Biochemist: The target is UPF0235 protein A2X36_14410, from unclassified Elusimicrobiota.

Target sequence: MTGVPPRIEAAVFLKLRVHPGSKKDSIAKTGPDRYEISVRAPAENGRANAACLDLLGRELGVPPRSIRLIKGGKSPSKIVEVLQR

Starting minibinder sequence: SREERLYRRVLNMSNFMGEKVEKGEMDIELGSELIDLIAEIKKAVKSLQKLEFIRMGLDELLRKARAAGMKKLEKKLEKVKKALNKLIAEAKAQ

Computed backbone of the complex, before any changes:
Amino acid sequence: MTGVPPRIEAAVFLKLRVHPGSKKDSIAKTGPDRYEISVRAPAENGRANAACLDLLGRELGVPPRSIRLIKGGKSPSKIVEVLQR
Amino acid sequence: SREERLYRRVLNMSNFMGEKVEKGEMDIELGSELIDLIAEIKKAVKSLQKLEFIRMGLDELLRKARAAGMKKLEKKLEKVKKALNKLIAEAKAQ
């Protein structure tokens, strides 16, 4: 059966380099679809990940719930999917 | 559902990669992630129609990668397509 494909949601995929336990929160675009992010939050218990998604969300103008971690949950090198509505 | 979320993510990733390829931008790490996602597709996506839609998206991305001369991405996408064709053949044999 040949059907019409469903609409594809607007989504982008970003690569992040994250530095937990930093003295200052900061974010910089370092290339196409690449960001370097420093957060004061420590790496433990997902706190750096949560702080990272908050900072990225503010940088991109999207709620953090629109940003989904795809890879690198315990790694400084992460890939996220950002859903744009 | 896990099937719907995974299906949509693969379509989203293929589309995003296609747009970057058209701009001459290529991220080989996403090609590797797509390979990993196809392994998850084997476990979670049973719908032949969804598998065929995924293949349509991959065929378009592969066409763009070839036109752009992106050999490393082309190789990864051919690996993805080979795995997907096997899943489709298995689904049709049911």

Structural biologist: All the structures and binding effects we discuss are computed, not measured.

Biochemist: The first variant changes the binder's methionine 13 to phenylalanine. Met13, in helix 1, rests against target Phe13. Is this predicted to benefit binding?

Structural biologist: No, it is predicted to be strongly detrimental, so the starting design remains the incumbent. The variant cannot be placed reliably on the target. A rigid ring may not fit where flexible methionine does.

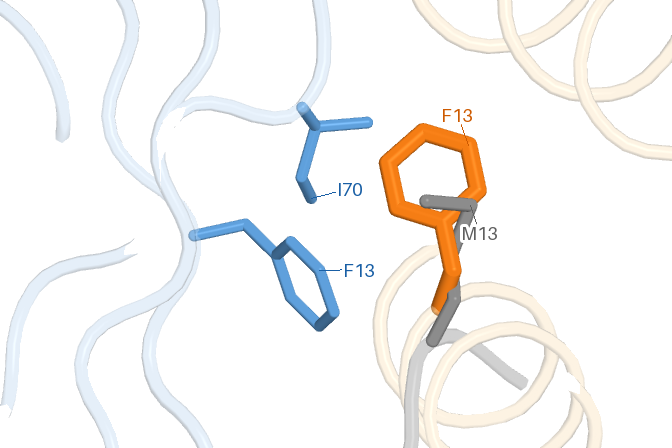
Methionine 13 to phenylalanine, with the old side chain gray, the new one orange, and target Phe13 and Ile70 blue. Here and below, any dashes link polar atoms that lie close in one sampled model; the description keeps to bonds found in a majority of the models.

Biochemist: Binder Phe53, in helix 3, lies against target Gly3, Val4, Pro5 and Pro6. Is changing phenylalanine 53 to aspartate likely to be harmful?

Structural biologist: No, it is predicted to help, and this variant becomes the incumbent. Asp53 touches only target Pro6. The ring's wider contact seems dispensable, and a small, charged residue may suit a position near solvent.

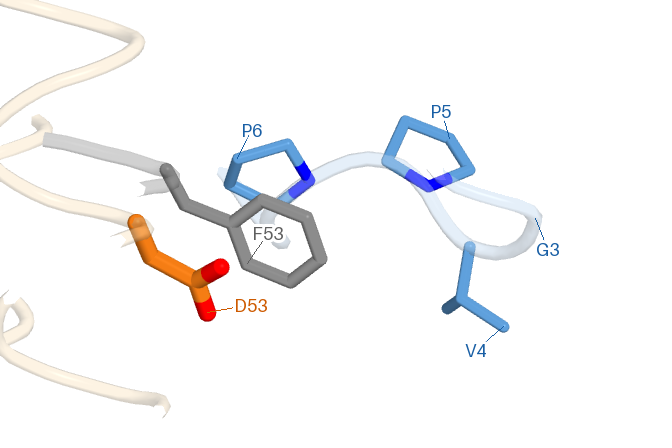
Phenylalanine 53 to aspartate, beside target Gly3, Val4, Pro5 and Pro6.

Biochemist: Binder Arg5, in helix 1, sits near another positive charge, target Arg68. How would you classify arginine 5 to phenylalanine?

Structural biologist: Predicted binding decreases. Phe5 leans on target Arg68 and removes the apparent repulsion, so the contacts do not explain the loss.

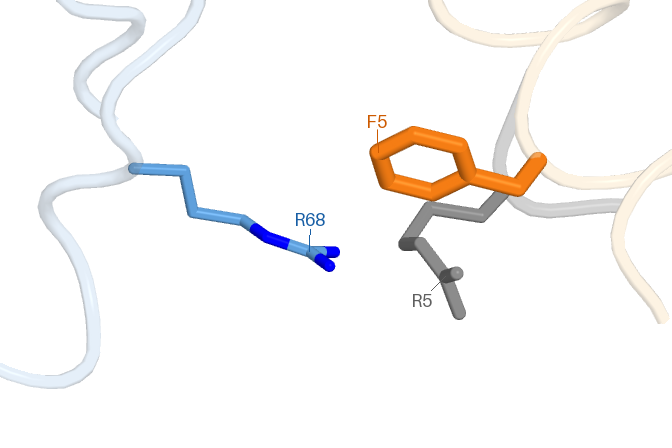
Arginine 5 to phenylalanine, beside target Arg68.

Biochemist: In helix 2, binder Leu30 touches target Phe13 and Ile79. Can leucine 30 to tyrosine be regarded as beneficial?

Structural biologist: No, the computed effect is detrimental. Tyr30 keeps those partners, reaches target Lys15 and hydrogen-bonds to the Phe13 backbone. However, binder Glu29 loses its packing against target Lys15 and its salt bridge to Arg34, suggesting that the larger ring displaces a useful neighbor.

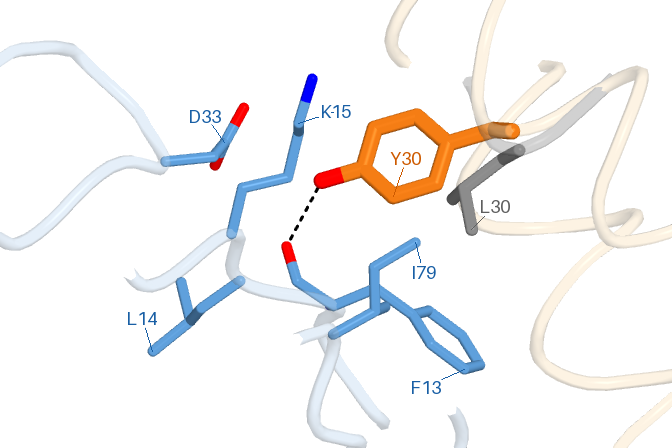
Leucine 30 to tyrosine, near target Phe13, Lys15 and Ile79.

Biochemist: Binder Phe16, in helix 1, covers Val12 and Phe13 on a target strand. Is phenylalanine 16 to leucine likely to hurt?

Structural biologist: Yes, the predicted harm is large, and no dependable arrangement of the complex emerges. Leucine is also hydrophobic, but probably cannot replace the ring's broad, flat surface.

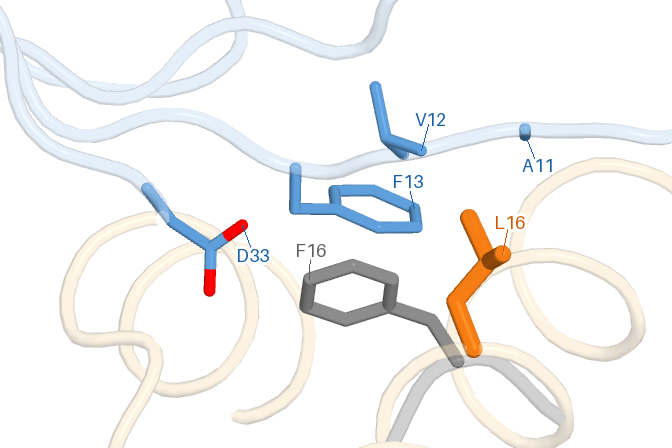
Phenylalanine 16 to leucine, overlaid on the incumbent's pose near target Val12 and Phe13.

Biochemist: Binder Asn12, in helix 1, touches target Ala11 and Phe13 and hydrogen-bonds to Glu81. Does asparagine 12 to arginine leave modelled binding increased, decreased or unchanged?

Structural biologist: Increased, so it joins Asp53 in the incumbent. Arg12 still touches target Ala11 and Phe13, extends to Ile8, Glu9 and Leu83, and forms salt bridges with Glu9 and Glu81. Its long stem probably suits the nonpolar surface while its charged tip pairs with the acids.

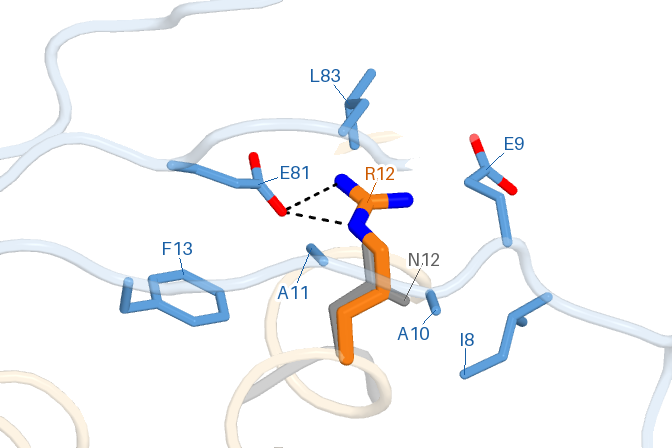
Asparagine 12 to arginine, among target Ile8, Glu9, Phe13, Glu81 and Leu83.

Biochemist: With binder Arg12 bridging those glutamates, can arginine 12 to lysine be considered a benefit?

Structural biologist: No, it is predicted to be far worse. Lys12 retains target Ile8, Ala11, Phe13 and the Glu81 salt bridge, but loses Glu9 and Leu83. Positive charge alone seems insufficient without arginine's reach and broad guanidinium group.

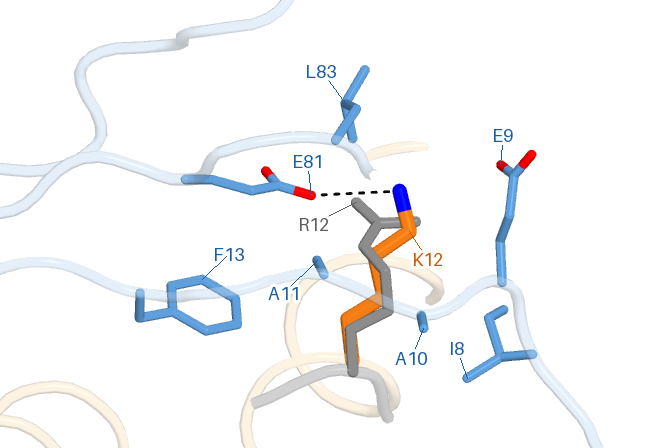
Arginine 12 to lysine, among target Ile8, Glu9, Phe13, Glu81 and Leu83.

Biochemist: Back at binder Met13, against target Phe13, is methionine 13 to tyrosine likely to be harmful?

Structural biologist: Yes, weaker binding is expected. Tyr13 still meets target Phe13, but nearby salt bridges rearrange, with binder Asp27 switching from target Lys15 to Arg34. Accommodating a ring here may shift the interface.

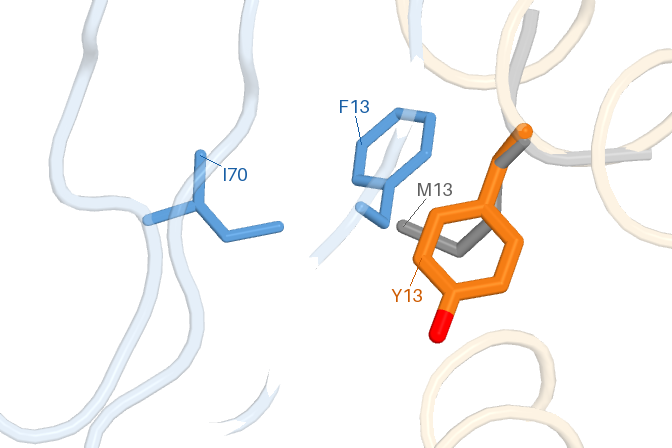
Methionine 13 to tyrosine, beside target Phe13 and Ile70.

Biochemist: Binder Tyr7, in helix 1, only grazes Pro6 in a target loop. How do you classify tyrosine 7 to leucine?

Structural biologist: Predicted binding is sharply decreased, and the binder's placement becomes uncertain. Such a light contact hardly explains this; tyrosine may help support the binder's own fold.

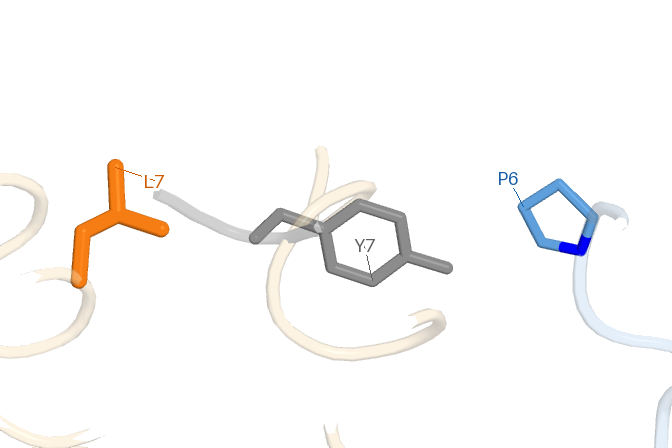
Tyrosine 7 to leucine, overlaid on the incumbent's pose beside target Pro6.

Biochemist: Binder Leu11, also in helix 1, sits against target Ile8. Does leucine 11 to glycine count as beneficial?

Structural biologist: No, it is computed to be highly detrimental, leaving no trustworthy docked structure. Glycine removes the hydrophobic side chain that meets Ile8 and may also loosen the helix.

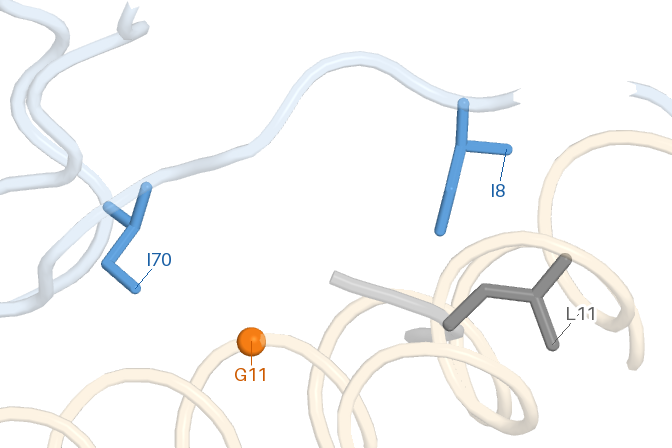
Leucine 11 to glycine, overlaid on the incumbent's pose with target Ile8 and Ile70.

Biochemist: Returning to binder Tyr7 and its light touch on target Pro6, is tyrosine 7 to phenylalanine likely to do harm?

Structural biologist: Yes, severe harm is predicted, with no well-defined binding mode. Both phenylalanine and leucine lack tyrosine's hydroxyl, which suggests that this group matters, though the target contacts do not show why.

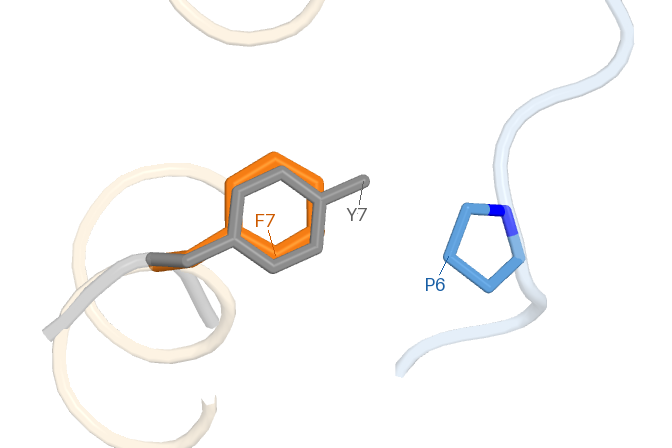
Tyrosine 7 to phenylalanine, overlaid on the incumbent's pose beside target Pro6.

Biochemist: Binder Glu33, in helix 2, lies along target Lys71 and forms a salt bridge with it. Which way does glutamate 33 to aspartate move predicted binding?

Structural biologist: It decreases. The aspartate pairs with target Lys15 and Lys71 and touches Ile79. Meanwhile, binder Arg12 loses its bridge to target Glu9, and binder Leu30 leaves target Phe13 and Ile79. The shorter acid may reach its partners at the expense of the fit elsewhere.

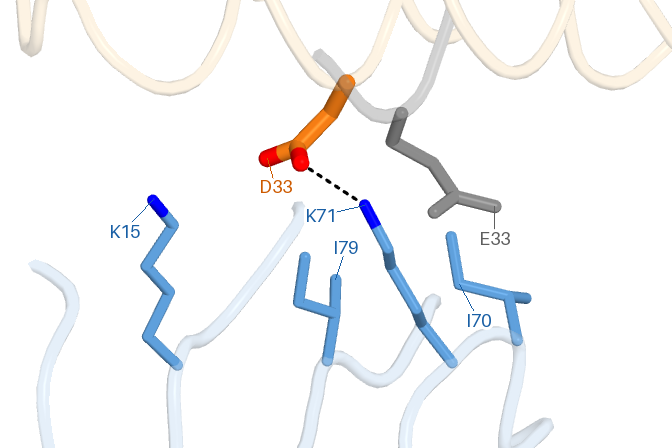
Glutamate 33 to aspartate, near target Lys15, Ile70, Lys71 and Ile79.

Biochemist: Where binder Leu11 meets target Ile8, can leucine 11 to alanine be regarded as helpful?

Structural biologist: No, the prediction is much worse, and the complex has no reliable geometry. Alanine favors helices, so glycine's flexibility is unlikely to be the whole story. Both results point to a need for leucine's hydrophobic bulk.

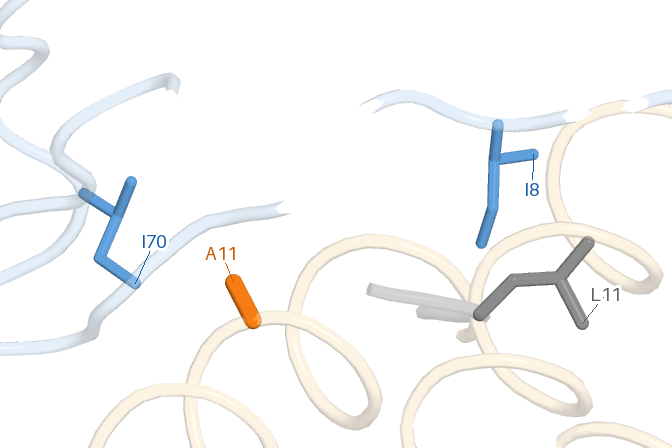
Leucine 11 to alanine, overlaid on the incumbent's pose with target Ile8 and Ile70.

Biochemist: Is changing the binder's methionine 13 to arginine, at its contact with target Phe13, likely to be damaging?

Structural biologist: Yes, modelled binding suffers greatly, and the variant finds no convincing position. Arginine is flexible like methionine, but its charge is probably unwelcome in this nonpolar spot.

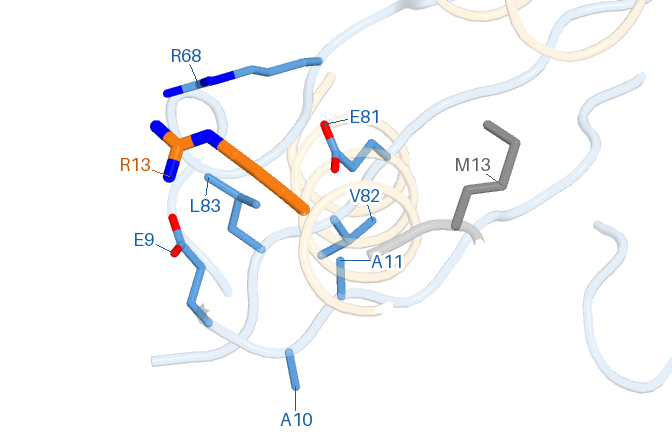
Methionine 13 to arginine, overlaid on the incumbent's pose with target Glu9, Ala11, Arg68, Glu81 and Leu83.

Biochemist: Binder Ile41, in helix 2, makes no consistent contact with the target. How would you classify isoleucine 41 to asparagine?

Structural biologist: Predicted binding increases, making this variant the incumbent. Asn41 has no lasting target contact either. Elsewhere, binder Glu33 gains a salt bridge to target Lys15 and a contact with Ile79, binder Asp27 trades target Lys15 for Arg34, and binder Glu25 no longer sits near the like-charged target Asp33. Binder Leu30 loses target Phe13. The benefit is presumably indirect, perhaps through a change in how the helices settle.

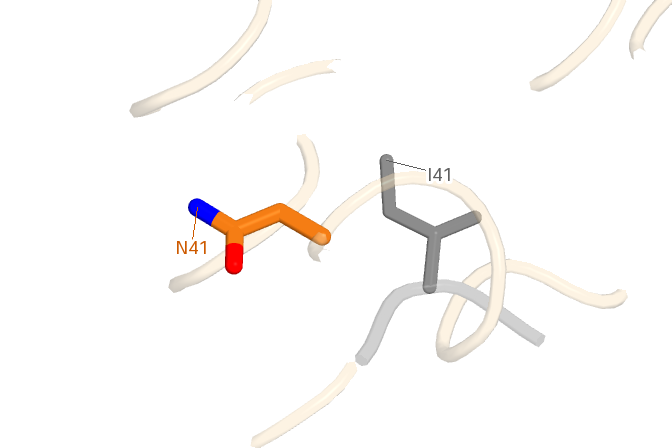
Isoleucine 41 to asparagine, with no target residue close enough to draw.

Biochemist: Binder Arg9, in helix 1, touches target Ile70 and pairs with Glu81, close to the positive Arg68. Can arginine 9 to histidine be considered beneficial?

Structural biologist: No, it is predicted to be detrimental. His9 touches target Phe13 and Ile70 but lacks the Glu81 salt bridge, and binder Leu37 loses target Lys71. That bridge probably outweighs any repulsion from Arg68.

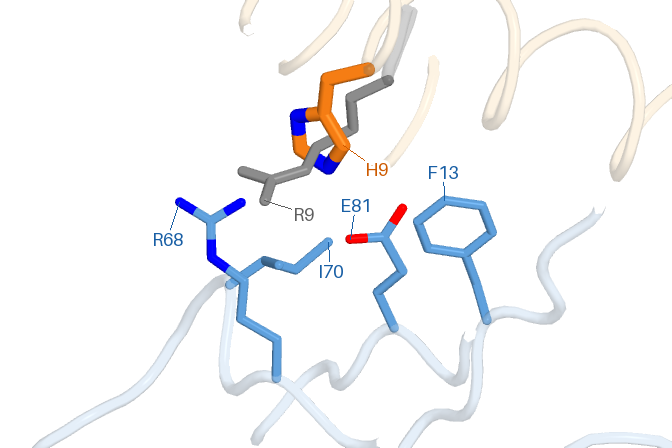
Arginine 9 to histidine, near target Phe13, Arg68, Ile70 and Glu81.

Biochemist: Binder Met13 still rests on target Phe13. Is methionine 13 to isoleucine likely to be harmful?

Structural biologist: Yes, computed binding weakens. Ile13 keeps that contact, and binder Leu30 regains target Phe13 but loses Ile79. Binder Glu33 also loses its bridge to target Lys15. Since aromatic, charged and branched replacements all fare worse, the site seems to prefer methionine's slender, neutral chain.

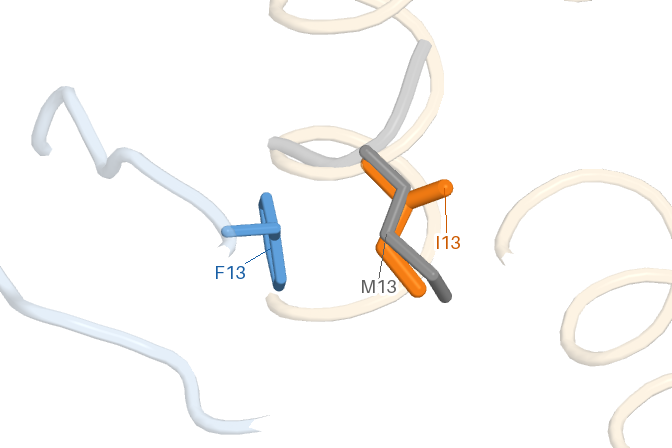
Methionine 13 to isoleucine, beside target Phe13.

Biochemist: Which design is best overall?

Structural biologist: The one combining phenylalanine 53 to aspartate, asparagine 12 to arginine and isoleucine 41 to asparagine. It is predicted to bind far better than the starting design, and its interface is modelled with confidence.

Final sequence: SREERLYRRVLRMSNFMGEKVEKGEMDIELGSELIDLIAENKKAVKSLQKLEDIRMGLDELLRKARAAGMKKLEKKLEKVKKALNKLIAEAKAQ

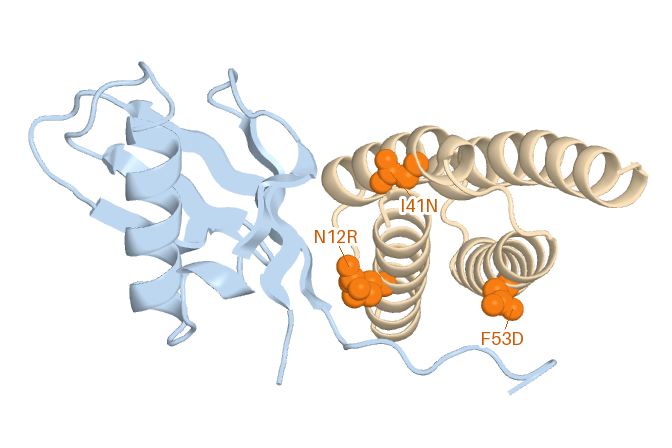
The final complex, with the target pale blue, the binder pale orange and the side chains that differ from the start as orange spheres.

Biochemist: So what does this target want from a binder?

Structural biologist: The predictions favor a hydrophobic center bordered by complementary charges. Binder Met13, Phe16 and Leu34 gather around target Phe13, with a flexible nonpolar chain preferred at 13 and a ring at 16. Binder Leu11, Leu30 and Leu37 cover target Ile8, Ile79 and Ile70, respectively. On one side, binder Arg8, Arg9 and Arg12 meet the target's Glu9 and Glu81, and position 12 favors arginine specifically. On the other, binder Asp27, Glu29 and Glu33 face the target's Lys15, Arg34 and Lys71, while binder Lys20 pairs with target Asp33.

The predictions also favor Tyr7, Asn41 and Asp53 in the binder, despite little or no target contact. They argue against shrinking positions 11, 16 or 33, placing the tested rings at 5, 9, 13 or 30, putting arginine or isoleucine at 13, and removing the hydroxyl at 7. A new contact is best judged alongside what it costs the neighboring residues.